The target was the response regulator protein TodT from Endozoicomonas arenosclerae.

Target sequence: MNHTYDTAVYLFEQDSGISGTIAQLCEEKSIGLHRYHSEEELVLAIQEQKPFCIILASDVPKTNTLMLLEKLKKIPVIILGKHSDVSSAVATIKAGAIDYIEKPVVYGRLAEHFNQLLKQLAPA

Starting minibinder sequence: SLNGGIRVGRARLPDEDYEYHLVYDEREREYYVLRKNRKTGSLSLLPFDPDEEPDPDLRRLWRRIQ

This is the structural model for those sequences.
């Protein structure tokens, strides 16, 4: 049995400002970051190597976020979504996301999640 | 916006600390309240039974959106 997962975040987000903020957070915590720009790229990457966390924007065109969440059950997934989009927040949480974070208030809650997930890796 | 069978009421309660949104899951045929802490942005998805809800503010919200 091997557990050769990298401490890496996979990011699916089109906005360069948000992606840059997340990249800064990952750098500050010494977490690898891999960005994907299509659902197909993301799914193939997960099949090759599972990340410690996925950050998934719910407002990317031509993406079925709920179906994608269903495929990601063993990996912590954080949804980034529009402010006051209540139906998306409820639907994604019920589908298994560990949190739904409203744009643009992304940094603080993400940092808290990263700290919690990193603690779960410590028993190595 | 994602649907997933979720219908959202439009009523909001006057509350300094929380935003409340009544939601209905069409697939489960169940009601929920999404509660957002205004200071932290924390979200809580709380079960809601219109017949048994003890919170009078939520009961008023339910009656307003019928």
């Amino acid at each position: 049995m091997n557990h050769t997962y990298d401490t890496a975040v996979y990011l699916f987000e089109q906005d360069s400002g948000i992606s840059g903020t997340i990249a800064q957070l990952c750098e500050e915590k010494s977490i690898g970051l891999h960005r994907y720009h299509s659902e197909e790229e993301l799914v193939l990457a997960i099949q090759e190597q599972k990340p410690f966390c996925i950050i998934l924007a719910s407002d990317v065109p031509k993406t079925n976020t709920l179906m994608l969440l269903e495929k990601l059950k063993k990996i912590p997934v954080i949804i980034l979504g529009k402010h006051s989009d209540v139906s998306s927040a409820v639907a994604t949480i019920k589908a298994g996301a560990i949190d739904y974070i409203e744009k643009p208030v992304v940094y603080g809650r993400l940092a808290e999640h990263f700290n919690q997930l990193l603690k779960q890796l410590a028993p190595a | 916006s994602l649907n997933g069978g979720i219908r959202v009421g439009r009523a909001r309660l006057p509350d300094e600390d929380y935003e409340y949104h009544l939601v209905y899951d069409e697939r489960e045929r169940e009601y929920y309240v999404l509660r957002k802490n205004r200071k932290t942005g924390s979200l809580s998805l709380l079960p809601f039974d219109p017949d048994e809800e003890p919170d009078p503010d939520l009961r008023r919200l339910w009656r307003r959106i019928q």

Nothing here was measured; every structure and every effect on binding is a prediction.

The first mutant, Leu2Asn/Arg12Thr, scored about level with the starting design, which remained the parent sequence (the best so far). In the binder's N-terminal loop, Leu2 had packed against target Thr65, Leu66 and Ser88, with backbone hydrogen bonds to Ser87 and Ser88. Asn2 only grazed target Asn64 and Leu66, and position 12 had no steady contact either way. The contacts did not explain why these losses cost so little.

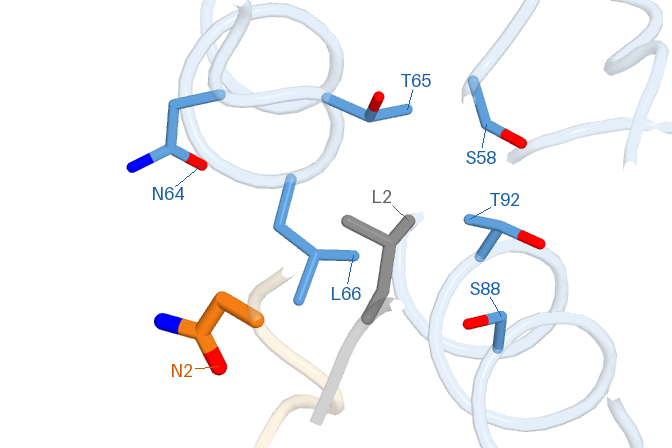
Leu2Asn near target Asn64, Thr65, Leu66 and Ser88, with the old side chain gray, the new one orange and target residues blue. Each close-up shows one of several predicted models, with close polar atoms joined by dashes; the discussion ignores those that don't recur across predictions.

His21Asn/Tyr32Asp improved the modelled interface and became the parent sequence. On strand 3, Asn21 lay against target Val86, as the histidine had. On strand 4, Asp32 replaced the tyrosine's hydrogen bond and packing with a salt bridge to target Lys94, while binder Glu30 took over from Glu28 as another partner of that lysine. Better charge pairing is a plausible reason, though neither mutation was tested alone.

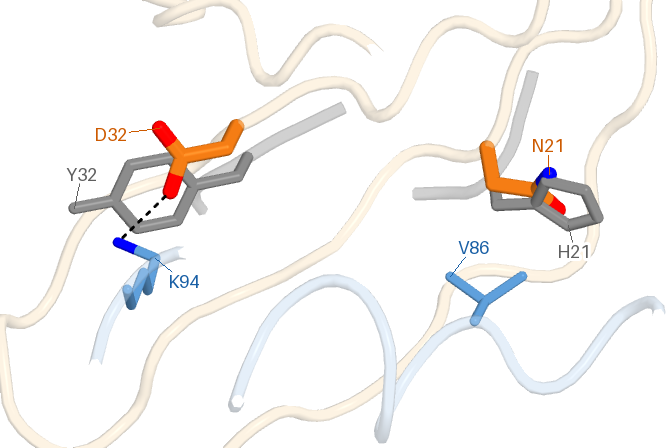
Tyr32Asp and His21Asn with target Val86 and Lys94.

Asp25Pro/Leu43Pro scored far below the parent sequence, and the binder could not be placed reliably. Asp25 had formed a salt bridge with target Lys94, and Leu43 had rested on target Tyr100. Both sat in strands, where proline removes a backbone hydrogen bond donor, so the sheet itself may have suffered as well.

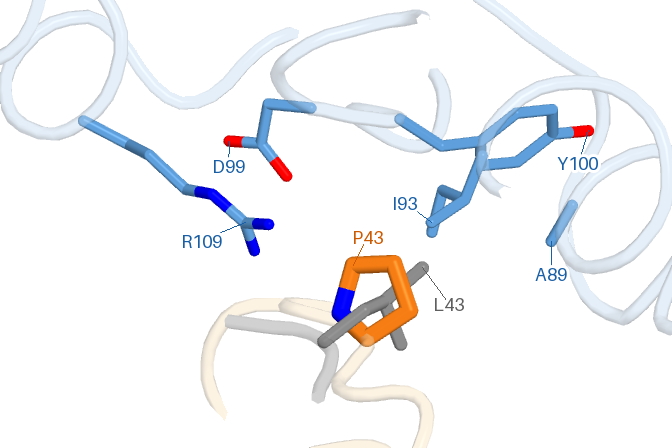
Leu43Pro with target Ala89, Ile93 and Tyr100.

Gly4Val/Asn21Asp/Leu45Lys was expected to reduce affinity greatly and gave no trustworthy binding geometry. Leu45, on strand 5, had covered target Val90, Ile93 and Lys94, so a lysine there would bring a positive charge to a greasy patch beside another positive charge. The mutations at Gly4, near target Leu66 and Ala91, and at Asn21, against target Val86, could also have contributed.

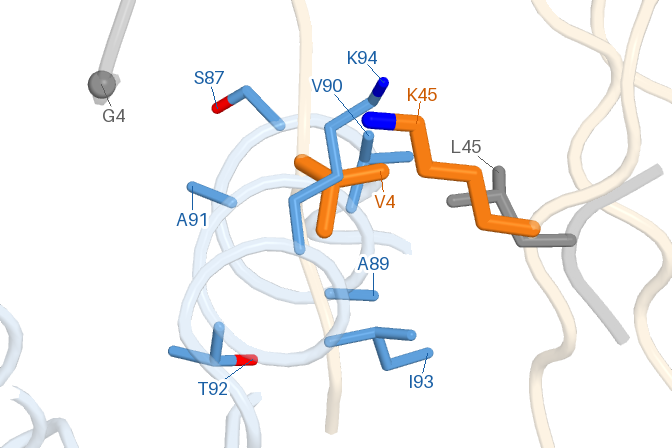
Leu45Lys and Gly4Val laid onto the earlier design's pose, with target Val90, Ala91, Ile93 and Lys94.

With Thr40Ile/Leu43Glu, the modelled interface deteriorated sharply. Ile40 gained packing against target Val106 and Arg109, and Glu43 stayed against target Tyr100, adding a backbone hydrogen bond to it. However, its carboxylate sat close to target Glu102, and binder Leu2 lost part of its hold. Repulsion between the acids may have outweighed the new contacts.

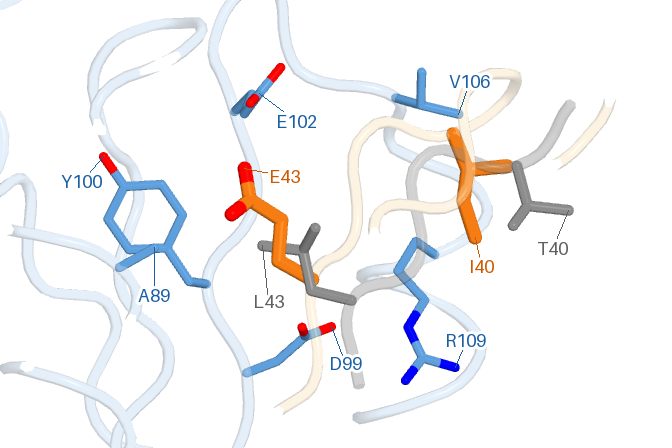
Leu43Glu and Thr40Ile with target Tyr100, Glu102, Val106 and Arg109.

Gly4Ala/Gly9Leu scored above the parent sequence, and both loop mutations were carried forward. Ala4, like the glycine, only brushed target Leu66 and Ala91, and position 9 made no lasting contact. Binder Leu2 even lost some backbone hydrogen bonding, so the contacts did not account for the gain. Replacing flexible glycines may have steadied the loops.

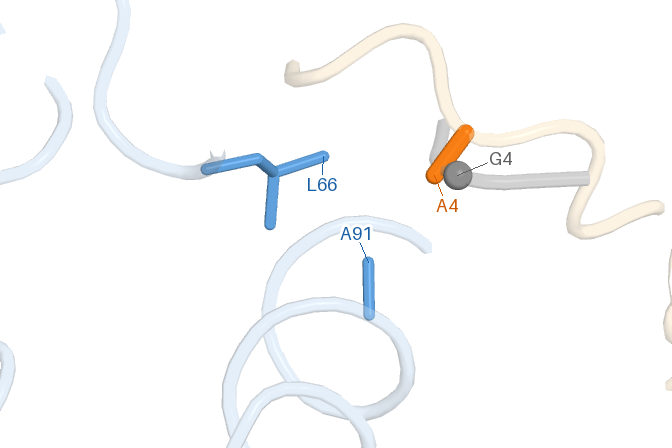
Gly4Ala beside target Leu66 and Ala91.

Leu2Tyr/Ala4Phe/Ile6Phe was expected to reduce affinity. Phe4 packed against target Leu66, and Phe6, on strand 1, kept target Val90 and Ala91 while trading Ser87 for Lys94. Tyr2, though, lost the leucine's packing and its backbone hydrogen bond to target Ser88. Three aromatic rings so close together may have been too bulky for this surface.

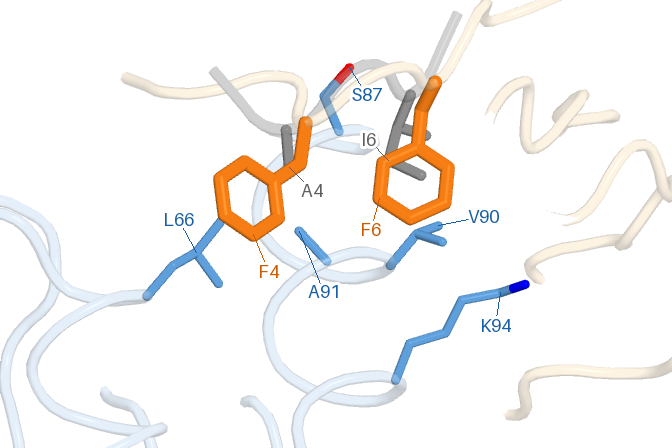
Ile6Phe and Ala4Phe with target Leu66, Val90, Ala91 and Lys94.

Asn21Ile/Leu43Phe scored far below the parent sequence. Ile21 still met target Val86, and Phe43 reached target Ala89 and Glu102 as well as Tyr100, while binder Ile6 lost target Ala91. These modest changes hardly explained so large a drop, and either mutation could have been responsible. Adding hydrophobic surface was no guarantee of a better prediction.

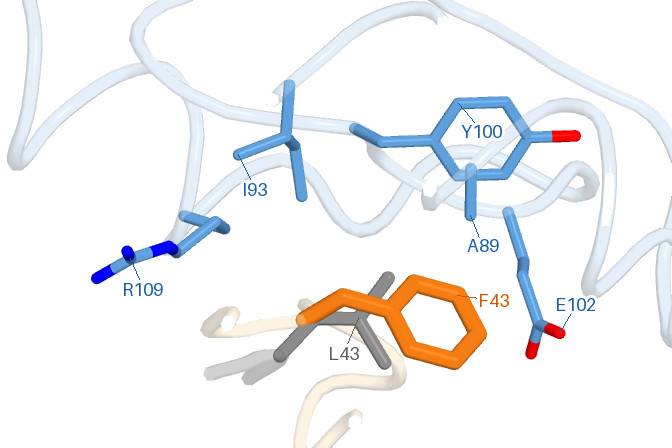
Leu43Phe with target Ala89, Tyr100 and Glu102.

Leu2Ile/Tyr31Trp left the modelled interface about as good as before, and the parent sequence stayed. Ile2 reproduced the leucine's packing against target Thr65, Leu66 and Ser88 and its backbone hydrogen bond to Ser88, as might be expected of a similarly sized aliphatic residue. Position 31, on strand 4, did not engage the target with either ring.

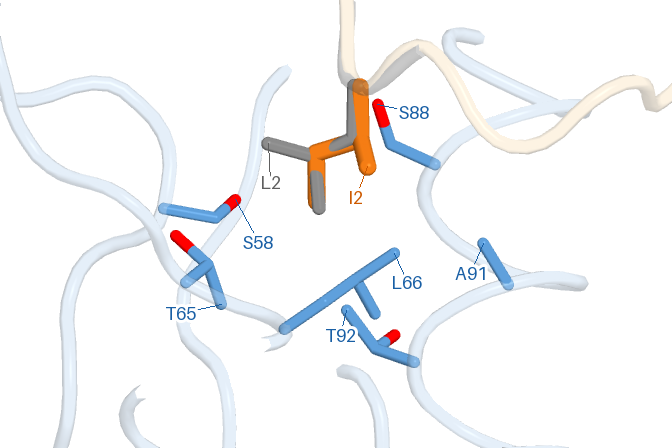
Leu2Ile with target Thr65, Leu66 and Ser88.

Tyr31Trp/Ser44Val also scored on a par with the parent sequence and was not kept. Neither position had a steady target contact before or after. Side chains alternate sides along a strand, so these two probably pointed away from the face that binder residues 32, 43 and 45 presented to the target.

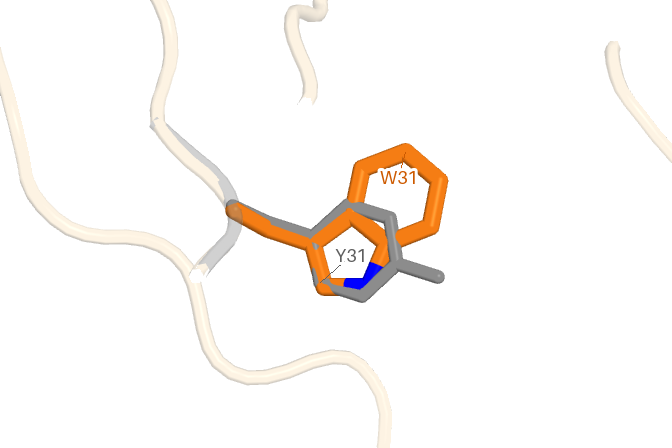
Tyr31Trp, with no target residue close enough to be drawn.

For Leu2Asp/Ile6Ser/Glu30Asp, the modelled interface deteriorated severely. Asp2 kept only a faint contact with target Ser88, and Ser6 merely skimmed target Ser87, where the isoleucine had also covered Val90 and Ala91. Asp30, one methylene shorter than glutamate, lost the salt bridge to target Lys94. Packing and charge pairing were removed together, so their shares could not be separated.

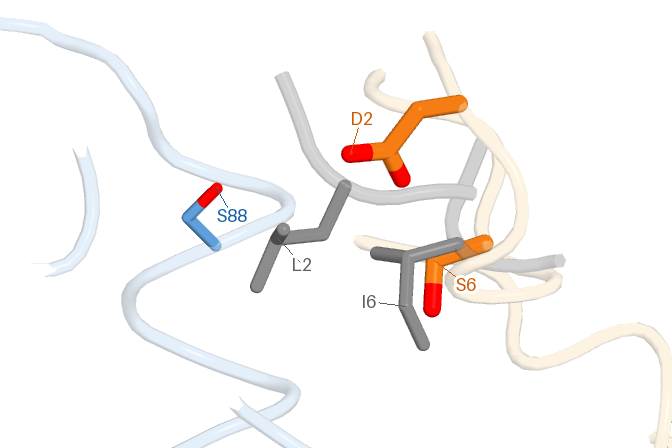
Leu2Asp and Ile6Ser near target Ser88, with the old binder laid onto the new pose.

Leu34Gln/Leu43Thr/Leu45Gln was expected to reduce affinity drastically, and no dependable complex emerged. Leu34 had packed against target Val86 and Val90, Leu43 against target Tyr100, and Leu45 against target Val90, Ile93 and Lys94. Polar groups are costly to bury without partners, so replacing all three leucines probably dismantled the hydrophobic centre of the interface.

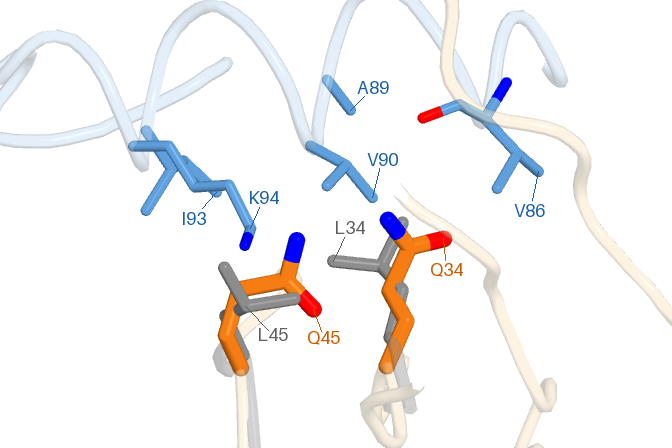
Leu45Gln and Leu34Gln laid onto the earlier design's pose, with target Val86, Val90, Ile93 and Lys94.

Ile6Phe/Leu45Thr scored far below the parent sequence. Phe6 retained the isoleucine's contacts and added target Lys94. The smaller Thr45 kept target Val90 and Ile93 but no longer reached Lys94, and binder Asp25 lost its salt bridge to that lysine. Disturbing the arrangement around the lysine may have been the cost, whichever mutation caused it.

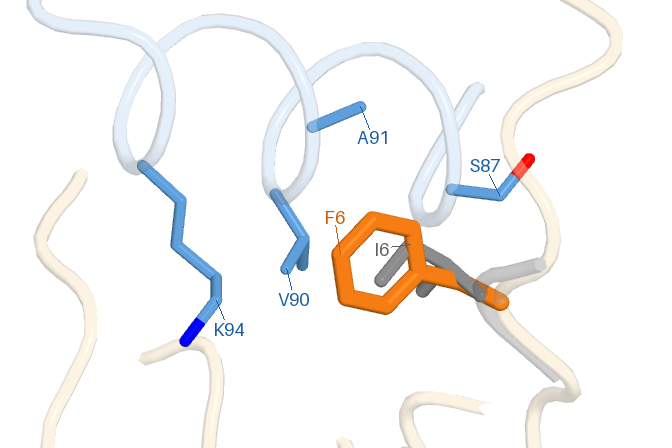
Ile6Phe with target Ser87, Val90, Ala91 and Lys94.

Lys36Arg/Thr40Ile/Leu43Asp was expected to reduce affinity. Arg36 preserved the salt bridge to target Glu102 and added packing, while position 40 stayed in marginal contact with target Arg109. Asp43 gave up the leucine's packing against target Tyr100 and lay near target Asp99. That made it the likeliest culprit, in line with the earlier glutamate at this position.

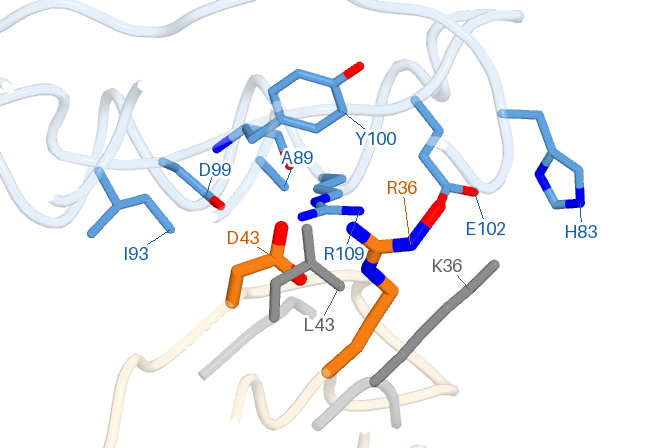
Leu43Asp and Lys36Arg with target His83, Asp99, Tyr100 and Glu102.

Ala4Gly/Ser42Ala scored about the same as the parent sequence, which was retained. Position 4 still brushed target Leu66 and Ala91, and position 42 target Arg109, while binder Leu2 recovered backbone hydrogen bonds to target Ser87 and Ser88. The tolerated return to glycine hinted that Gly9Leu had mattered more in the earlier gain, although Ser42Ala clouded the comparison.

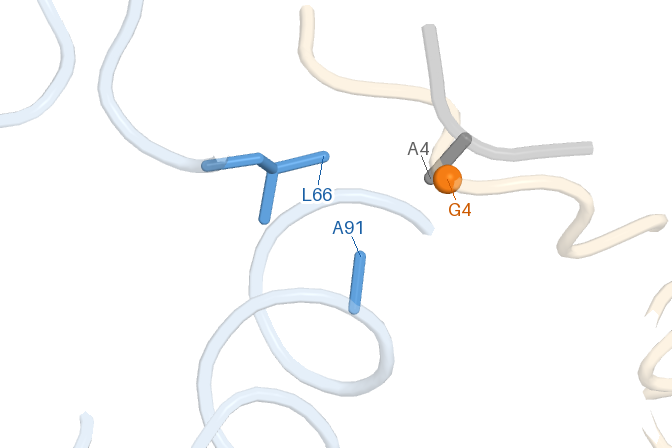
Ala4Gly beside target Leu66 and Ala91.

Leu2Ile/Pro14Ile/Pro56Thr was expected to enhance affinity and became the parent sequence. Ile2 held the same contacts as leucine, and binder Val8 gained packing against target Ser87. Neither position 14, on strand 2, nor position 56, in a loop, steadily touched the target. Since Leu2Ile had been neutral alongside Tyr31Trp, the proline replacements may have helped through the binder's own fold, but the contacts could not establish this.

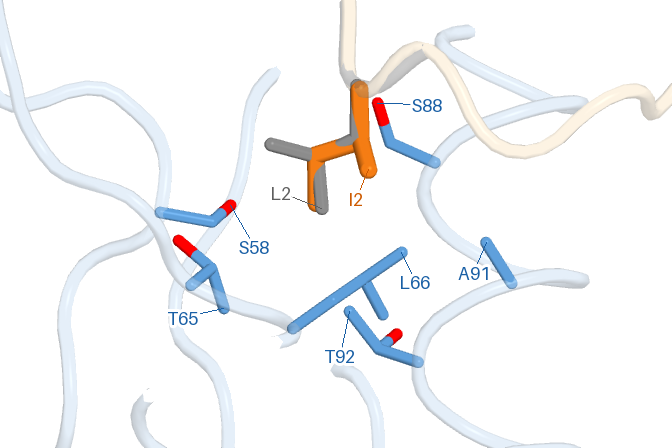
Leu2Ile with target Thr65, Leu66, Ser88 and Ala91.

The modelled interface deteriorated with Ile2Phe/Asp32Gln. Phe2 kept the isoleucine's contacts, but neutral Gln32 offered target Lys94 a hydrogen bond in place of a salt bridge. Elsewhere, hydrogen bonds to target Asp85 and His83 disappeared, while contacts with target Arg109 and Ile93 were added. The lost charge was a reasonable suspect, given the earlier gain when Asp32 came in.

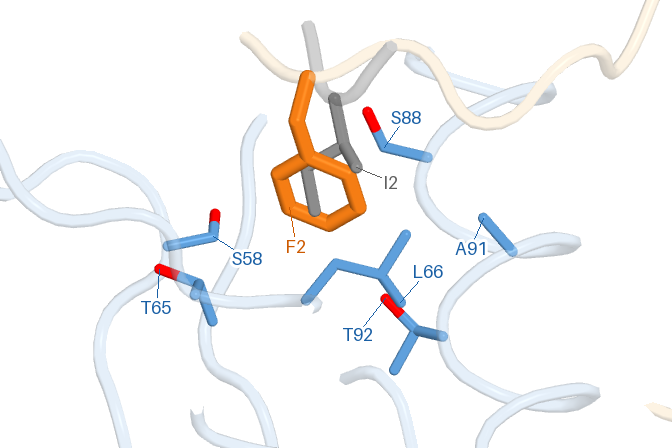
Ile2Phe with target Thr65, Leu66 and Ser88.

Ile6Gln/Gly41Asn scored below the parent sequence, and the binder shifted on the target. Asn41 exchanged the glycine's backbone hydrogen bond to target Arg109 for hydrogen bonds to the target backbone at Glu102 and Pro104. Gln6 lost the isoleucine's packing against target Ser87, Val90 and Ala91, and binder Ile2 loosened too. The new polar contacts apparently did not make up for the lost packing.

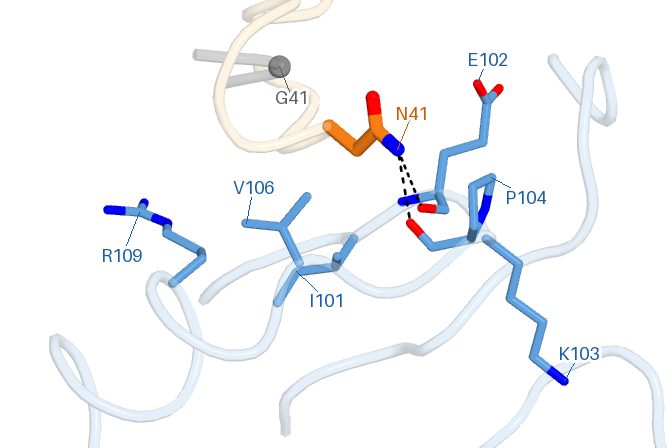
Gly41Asn with target Glu102, Pro104, Val106 and Arg109.

The best design overall therefore carried Leu2Ile/Gly4Ala/Gly9Leu/Pro14Ile/His21Asn/Tyr32Asp/Pro56Thr. It scored far above the starting design, and its interface was predicted with confidence.

Final sequence: SINAGIRVLRARLIDEDYEYNLVYDEREREYDVLRKNRKTGSLSLLPFDPDEEPDTDLRRLWRRIQ

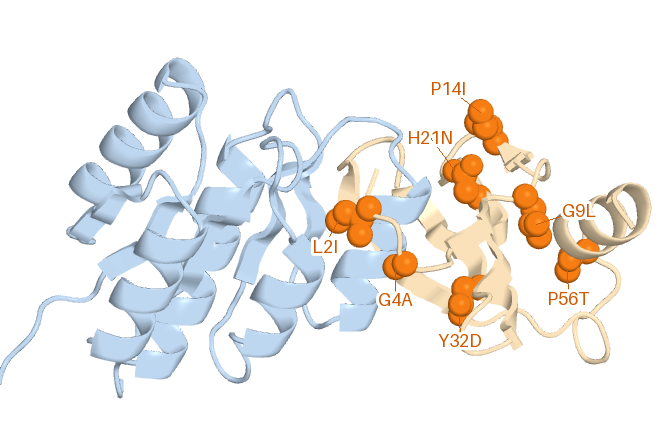
The final complex, with the target pale blue, the binder pale orange and side chains that differ from the start as orange spheres.

Taken together, the predictions favored an aliphatic sheet face laid over the target helix bearing Val86, Val90, Ala91 and Ile93. Binder Ile6, Val8, Val23, Leu34 and Leu45 supplied that face, with Asn21 beside target Val86 and Leu43 on target Tyr100. They also favored acids at binder positions 25, 30 and 32 around target Lys94, and a positive side chain at position 36 paired with target Glu102. At binder position 2, leucine and isoleucine both fitted against target Thr65, Leu66 and Ser88, although a mutant with asparagine there was tolerated. Replacing certain glycines and prolines that made little or no target contact also accompanied gains.

The predictions disfavored mutants with prolines in the contacting strands, polar residues at binder positions 6, 34 or 45, phenylalanine at 6 or 43, or an acid at 43 near target Asp99 and Glu102. Every mutant that replaced Ile6, Leu43 or Leu45 scored below its parent sequence. Each also carried other mutations, so these preferences remain inferences, but those three residues were the strongest candidates to keep.